# Fitting a three-helix minibinder to a HepT-like domain

The target is a bacterial HepT-like domain-containing protein, and the sequence shown may be just one domain of it. The binder is an 88-residue minibinder built mainly from three helices. Structures and changes in binding alike are predicted here, not measured, so whether any of these designs really binds is unknown.

Target sequence: MIMIPNGEKEVYRYLRQAIHDEMSFLEGLCKEIEPVIAKAERADQEDLVIYSRAAGSILHDFYTGIERIFQAISKHLDGGLPKGERWHIELLESMAESRRTRPQVISADLKEELKEYLGFRHLFRNIYGIELKWDKLKDLLLRLRESIWEEFRKTLEQFDDFLHEMLEKNEEKRLEGRAPDDRDSGSSGSI

Starting design: NKMSFAEVYKFLVYEFGYNKEQMAKLYEWLMDNIDENEKSAKKALKKVKKRGGDDSEEKEEALEAFLENIKDMKKELKKAYKEFVAAQ

Predicted structure:
Amino acid sequence: MIMIPNGEKEVYRYLRQAIHDEMSFLEGLCKEIEPVIAKAERADQEDLVIYSRAAGSILHDFYTGIERIFQAISKHLDGGLPKGERWHIELLESMAESRRTRPQVISADLKEELKEYLGFRHLFRNIYGIELKWDKLKDLLLRLRESIWEEFRKTLEQFDDFLHEMLEKNEEKRLEGRAPDDRDSGSSGSI
Amino acid sequence: NKMSFAEVYKFLVYEFGYNKEQMAKLYEWLMDNIDENEKSAKKALKKVKKRGGDDSEEKEEALEAFLENIKDMKKELKKAYKEFVAAQ
Repeated sequence: MIMIPNGEKEVYRYLRQAIHDEMSFLEGLCKEIEPVIAKAERADQEDLVIYSRAAGSILHDFYTGIERIFQAISKHLDGGLPKGERWHIELLESMAESRRTRPQVISADLKEELKEYLGFRHLFRNIYGIELKWDKLKDLLLRLRESIWEEFRKTLEQFDDFLHEMLEKNEEKRLEGRAPDDRDSGSSGSI
Repeated sequence: NKMSFAEVYKFLVYEFGYNKEQMAKLYEWLMDNIDENEKSAKKALKKVKKRGGDDSEEKEEALEAFLENIKDMKKELKKAYKEFVAAQ
């Protein structure tokens, strides 16, 4: 089972809502970056570990949020998630590919940048006993704030435009296929 | 599940398919981070030795153990990177 409601119209509406909701969460995450950097720049050296932990959490949750968007697209338009132990990277790679059902979601360049954030999330989840230093995490936060978030937001807006066009196309096809003689209508629809 | 830097490095190479440039960047990033941890620990060790105090021996032992672990981390990471380069 495709695990979505029947009808192509419901798929596109669901995806648009899921993307909108997750983009709102991600925007909130990205707004946390500036205060964290500002506080860390005023902090004593011994207190920087607090801000390194905040940075790690933001970076982890950022990739997790964009991955949820990719999962929704893959589940509903690509026939399911990639299978196997490498599914995280295969999912990311698939979003830079055009499919018969959809255009590419992200550029090849953005995919390579996001690969670094996926790699960081894996490191963050699995490393123990060594402190990831603030100035190394700060660079990742700055790239996210200064370019990657805006690039991602723009490409998802373009993908949402595609979803909107597919909704409109399905409505037009449904209406054209309907026999006019079968209705007792008080007026013709004009919209 | 906890992994060494060398184990994470190998995972990213083989599971995420990092290319030669990405693996060099990752190696430098990890090594730079280890180097900064080493610098901080050496600075802290100097400070503890200058001040002394009732718990200075315990702090010195912890910092020295950490610095030995740093040496092992560097060695393992360098070995993993050399193996990747040789396989190219």

## How the starting design sits

Most of the modelled interface comes from the binder's first two helices and the loops beside them. On helix 1, Phe5, Val8, Phe11, Leu12 and Phe16 form a greasy stripe against target residues that include Leu118, His122, Leu123, Ile127 and Ile130. At the end of that helix, Glu15 forms a salt bridge with the target's Arg86. In the loop that follows, Tyr18 lies on the target's Lys115.

Helix 2 runs along a more mixed surface. Trp29 covers Leu123, Leu132 and Lys136, Asp32 forms a salt bridge with Lys136, and Asn33 and Asn37 use their side chains to hydrogen-bond to the target's backbone. Helix 3 adds little beyond Met73, which touches Ile130. This design is the first incumbent, the one each replacement must beat.

## The middle of helix 2

Trial 1 is N37Q, on the helix 2 face that looks toward the target's 130–133 loop. It is expected to hurt binding badly, and the incumbent stays. Asn37 nestles against Ile130, Glu131 and Lys133, and its side chain hydrogen-bonds to the backbone of Glu131. With Gln37 the model no longer settles on a reliable way of docking. Gln carries the same amide on a longer chain, so the extra length may be what this spot cannot absorb.

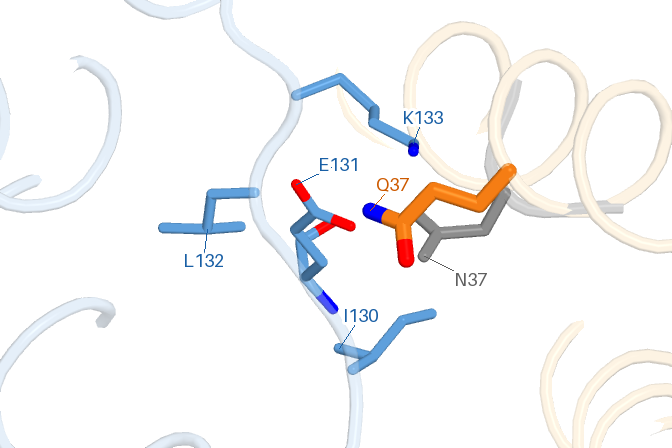
Close-up of N37Q, with the old side chain in gray, the new one in orange and target residues Ile130, Glu131, Leu132 and Lys133 in blue; the variant is laid onto the earlier design's pose. Only one of the repeated predictions is pictured each time, with dashes for its possible hydrogen bonds; the discussion ignores those that don't recur across predictions.

Trial 2 is N33L, one helical turn earlier. It is expected to make no real difference, so Asn33 stays. The Asn side chain hydrogen-bonds to the backbone of Glu131 and Lys133 and rests on Leu132 and Lys136. Leu33 gives up those hydrogen bonds but covers Ile130, Leu132, Lys133 and Lys136, while Trp29 loses its contact with Leu132. Perhaps the added greasy contact roughly pays for the lost polar ones.

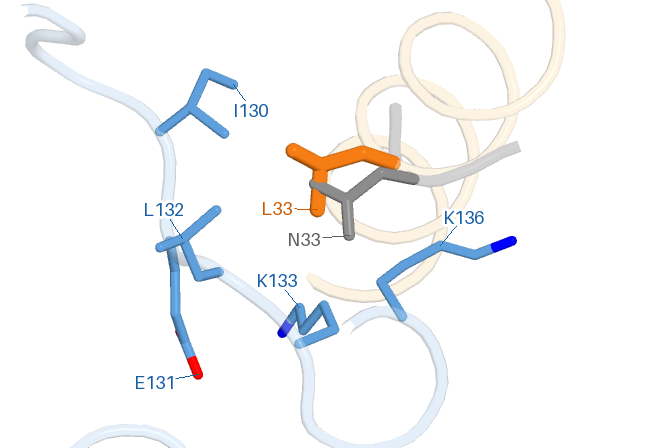
Close-up of N33L with target residues Ile130, Glu131, Leu132, Lys133 and Lys136.

## The first loop and helix 1

Trial 3 is M3F + F16M, one replacement at each end of helix 1. The pair is expected to hurt, and neither is kept. Met3 shares a backbone hydrogen bond with the target's Asn126; Phe3 still touches Asn126 but loses that bond. Phe16 spans Ile89, Leu118, Gly119 and His122, whereas Met16 reaches Ile89, Leu118 and Lys115. Since the two were tried together, the loss cannot be pinned on either.

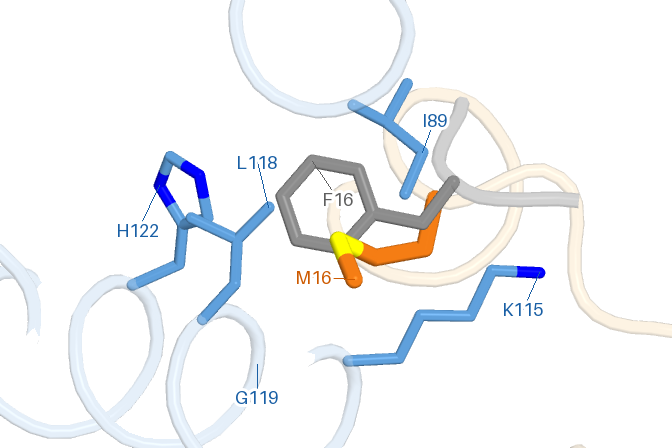
Close-up of F16M, from the pair M3F + F16M, with target residues Ile89, Lys115, Leu118, Gly119 and His122.

Trial 4 is F5K + Y14D, again on helix 1. This pair too is expected to hurt, and the incumbent stands. Phe5 sits among Leu123, Ile127 and Ile130; Lys5 keeps only Ile127. Asp14 gains a hydrogen bond from its own backbone to Arg86, a residue Tyr14 only grazes. Elsewhere, Met3 loses its backbone bond with Asn126, and Gln22 loses its hydrogen bond to Glu112. A charged Lys is a poor match for a greasy pocket, which may be part of the cost, though the pairing leaves this unproven.

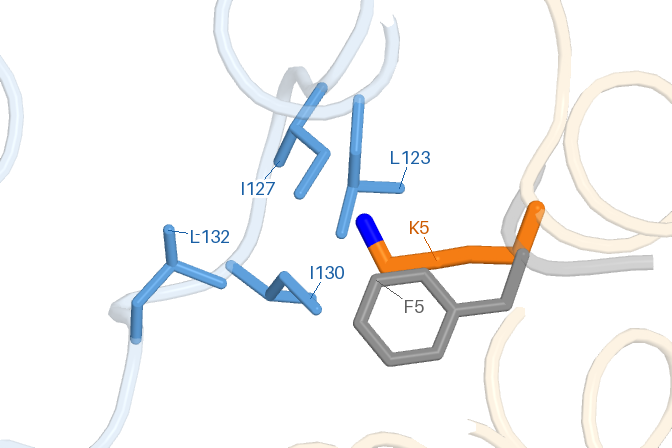
Close-up of F5K, from the pair F5K + Y14D, with target residues Leu123, Ile127, Ile130 and Leu132.

Trial 5 is F16T, at the end of helix 1. It is expected to leave binding about level, and Phe16 remains. The small Thr16 merely brushes Ile89, Lys115 and Gly119, where Phe16 makes broad contact. Nearby, Glu15 loses both its salt bridge and its backbone hydrogen bond to Arg86, while Tyr14 gains a backbone hydrogen bond to the same Arg. So much lost contact would suggest a penalty, and the contacts do not explain why none appears.

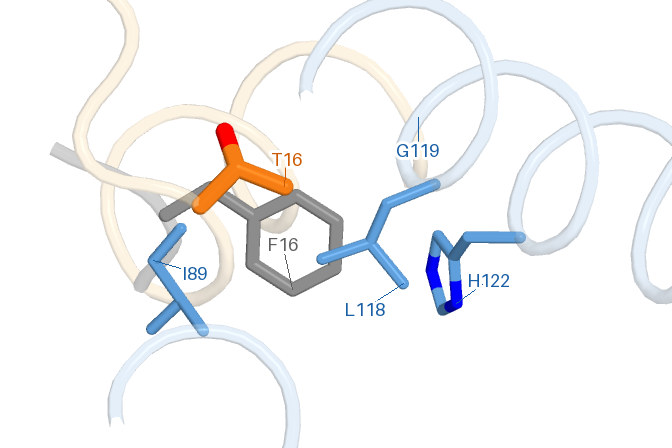
Close-up of F16T with target residues Ile89, Leu118, Gly119 and His122.

Trial 6 is F11Y, in the middle of helix 1. It is expected to change almost nothing, and Phe11 stays. Phe11 lies against the target's His122, and so does Tyr11. Both side chains are aromatic and close in size, which probably accounts for the even result.

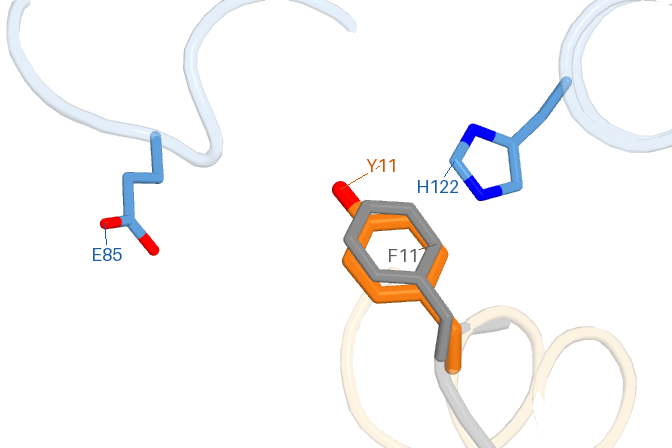
Close-up of F11Y with target residues Glu85 and His122.

## The turn at Tyr18

Trial 7 is Y18R, in the loop between helices 1 and 2. It is expected to hurt badly, and Tyr18 is retained. The Tyr side chain lies on the target's Lys115 and hydrogen-bonds to its backbone. With Arg18, no dependable docking emerges from the model. Arg lacks the aromatic ring, and its loss may matter here.

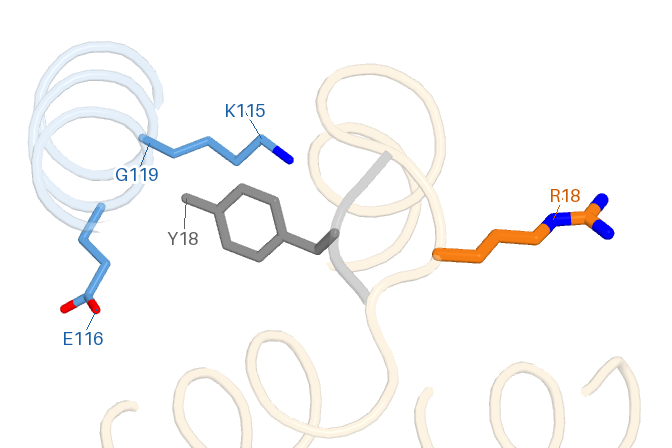
Close-up of Y18R with target residues Lys115, Glu116 and Gly119; the variant is laid onto the earlier design's pose.

Trial 8 is Y18Q, at the same position. The expected harm is again large, and the incumbent is unchanged. Gln18 replaces the same two contacts with Lys115, and once more the predicted docking is unreliable. Gln is neutral, so a clash of positive charges with Lys115 cannot be the whole story for this position; the missing ring fits both results.

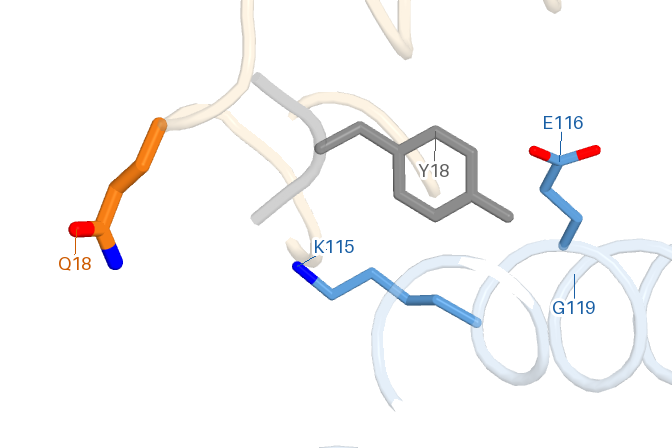
Close-up of Y18Q with target residues Lys115, Glu116 and Gly119; the variant is laid onto the earlier design's pose.

## Position 33, then the turn once more

Trial 9 is N33M, back on helix 2. It is expected to help, and Met33 is carried forward in a new incumbent. Asn33's hydrogen bonds to the backbone of Glu131 and Lys133 disappear, and Met33 lies along Leu132, Lys133 and Lys136. A long, flexible, greasy side chain may suit this stretch. Yet Leu33 makes similar contacts, and Trp29 loses Leu132 in both cases, so the contacts do not show why Met should do better.

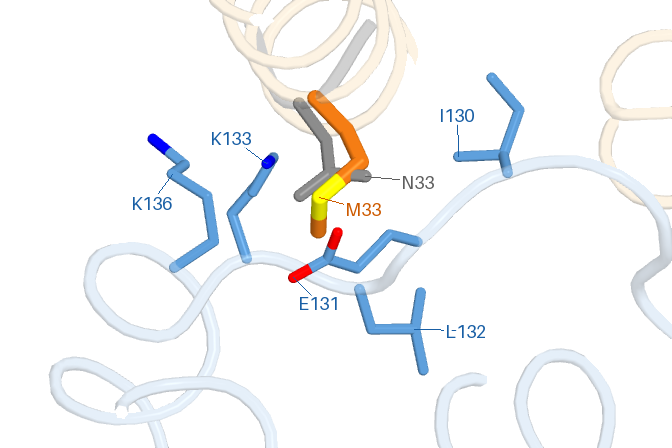
Close-up of N33M with target residues Ile130, Glu131, Leu132, Lys133 and Lys136.

Trial 10 is Y18G, made on the Met33 design. It is expected to hurt badly, and Tyr18 stays. Gly18 has no lasting contact with the target. Around it, Glu15 loses its salt bridge with Arg86 and Lys25 loses one with Glu116, while Tyr14 picks up contacts with Arg86. As with Arg and Gln, the aromatic ring is gone, the likeliest common thread.

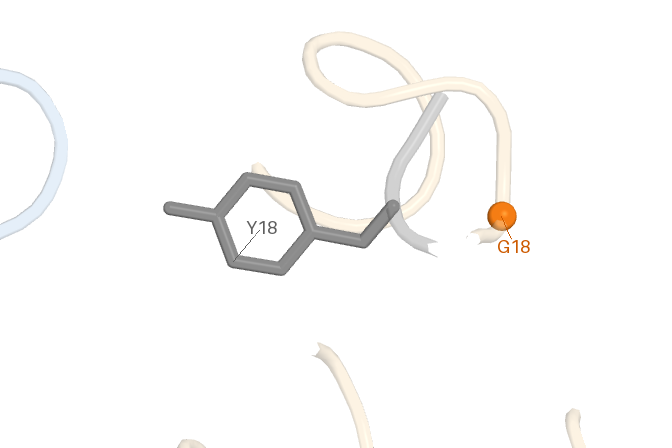
Close-up of Y18G, with the old binder laid onto the new pose; no target residue lies close enough to be drawn.

## The loops at either end of helix 1

Trial 11 is S4N + G17E, one replacement in each loop flanking helix 1. Together they are expected to help, and both are carried forward. Ser4 has no steady contact, and Asn4 only skims Ile127. Gly17 just meets Lys115, while Glu17 forms a salt bridge with Arg86 and a backbone hydrogen bond to Lys115, despite lying near the target's Glu93, which is also negative. Met3 also gains a backbone hydrogen bond with Tyr128, and Phe5 reaches Leu132. The new opposite-charge pairing with Arg86 is a plausible source of the gain, but the two replacements were never separated.

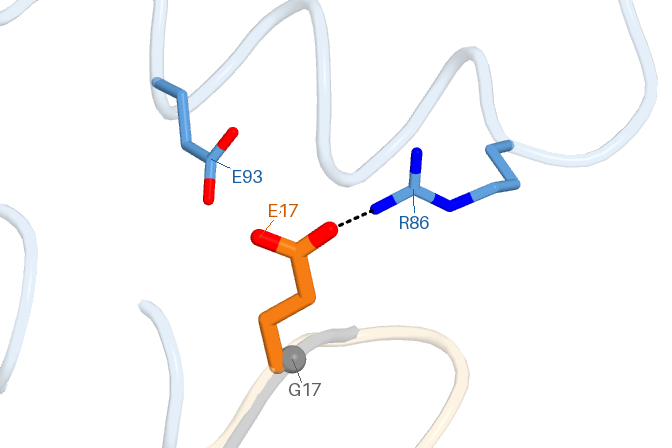
Close-up of G17E, from the pair S4N + G17E, with target residues Arg86 and Glu93.

Trial 12 is E15D + N19W, on either side of the turn. The pair is expected to hurt badly, and neither is kept. Glu15 holds Arg86 by a salt bridge and a backbone hydrogen bond; Asp15 loses both and only skims Glu112. Trp19 covers Lys115, where Asn19 had little more than a touch of Glu112. The whole binder also docks differently, so the harm cannot be assigned to either replacement. Asp's shorter reach may contribute.

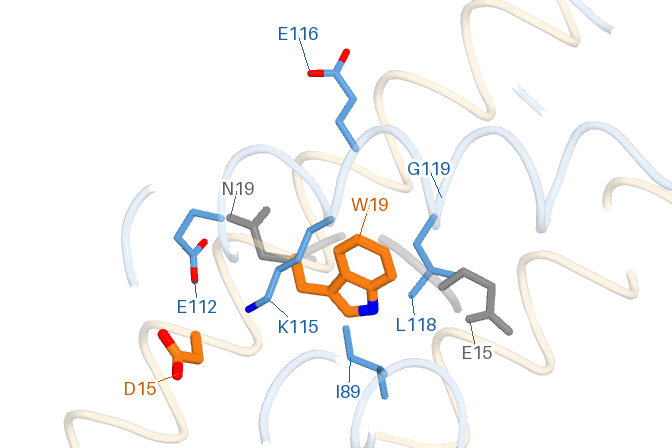
Close-up of E15D + N19W with target residues Ile89, Glu112, Lys115, Glu116, Leu118 and Gly119; the old binder is laid onto the new pose.

## Along both helices

Trial 13 is E36L, on helix 2 beside position 37. It is expected to help, and Leu36 joins the incumbent. Glu36 rests on Lys133, and in the starting design it also lies near the target's negative Asp135. Leu36 keeps Lys133 and adds Lys136. Removing a negative charge from the neighborhood of Asp135 may be what helps.

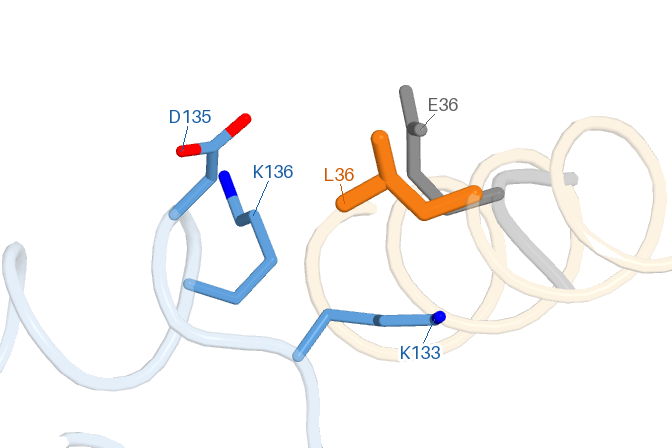
Close-up of E36L with target residues Lys133, Asp135 and Lys136.

Trial 14 is F11Y + E15Q, both on helix 1. The pair is expected to make little difference, and neither is adopted. Tyr11 keeps the contact with His122. Gln15 keeps the backbone hydrogen bond to Arg86 and exchanges the salt bridge for a side-chain hydrogen bond. A polar, uncharged partner may be enough for Arg86 here.

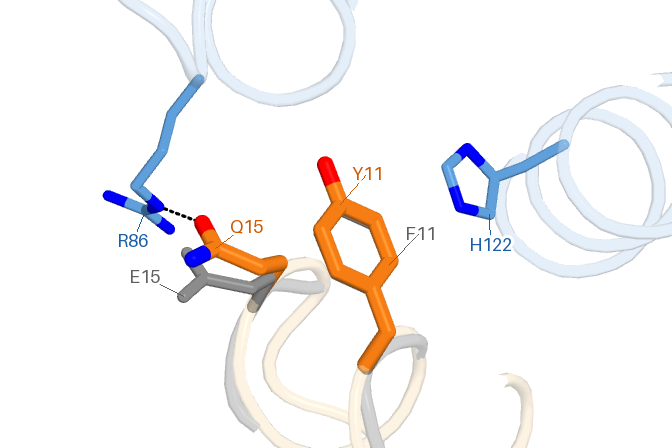
Close-up of F11Y + E15Q with target residues Arg86 and His122.

Trial 15 is I34L, at the edge of the helix 2 contact. It is expected to be neutral, and Ile34 stays. Both side chains only skim Ile130. Phe66 gains a contact with Ile130, while Phe5 loses Leu123 and Leu132. Ile and Leu are equally greasy and equal in size, in keeping with the level outcome.

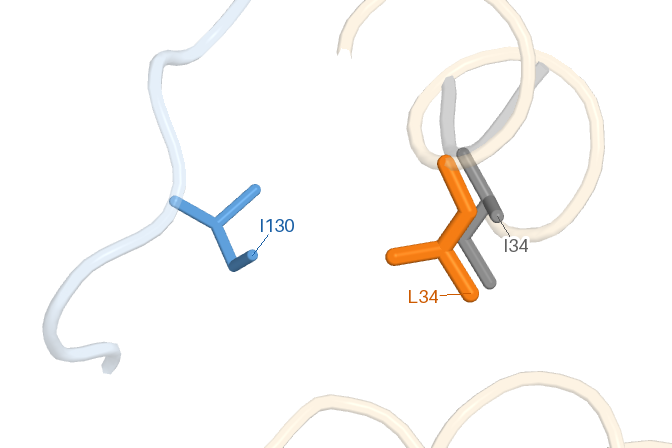
Close-up of I34L with target residue Ile130.

## The best design

The overall best is the incumbent left after trial 13, carrying S4N, G17E, N33M and E36L. Its predicted gain over the starting design is large.

Final design: NKMNFAEVYKFLVYEFEYNKEQMAKLYEWLMDMIDLNEKSAKKALKKVKKRGGDDSEEKEEALEAFLENIKDMKKELKKAYKEFVAAQ

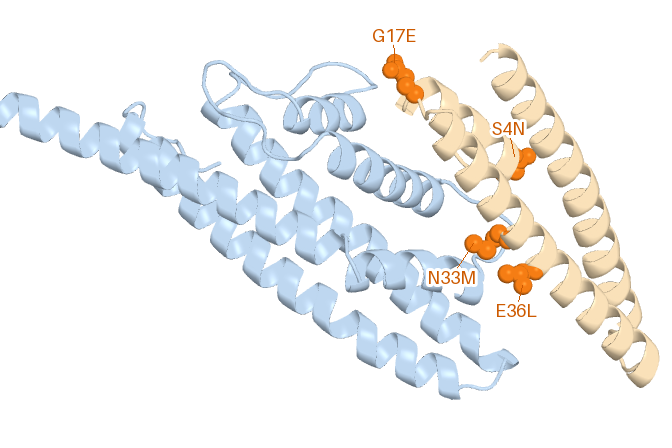
The whole final complex, with the target in pale blue, the binder in pale orange and the side chains that differ from the start as orange spheres.

## What this target wants from a binder

The predictions favor keeping Tyr18: Arg, Gln and Gly all fail there, so an aromatic ring on Lys115 seems to be needed, though no other aromatic was tried. They also favor Asn37, whose side chain bonds to the backbone of Glu131; the longer Gln is to be avoided.

Beside it, the surface formed by Leu132, Lys133 and Lys136 accepts greasy side chains. Met is favored at position 33, where Leu merely matches Asn, and Leu is favored over Glu at 36, near Asp135. Along helix 1, an aromatic at 11 suits His122, and a greasy residue at 5 suits the pocket around Ile127, although Lys5 was tested only alongside another change. Position 16 is more forgiving than its many contacts imply.

Arg86 invites a negative or polar partner. Glu17 came with a gain and Gln15 with no loss, while Asp15 came with a large one, but each was tested in a pair, so these remain leads rather than rules.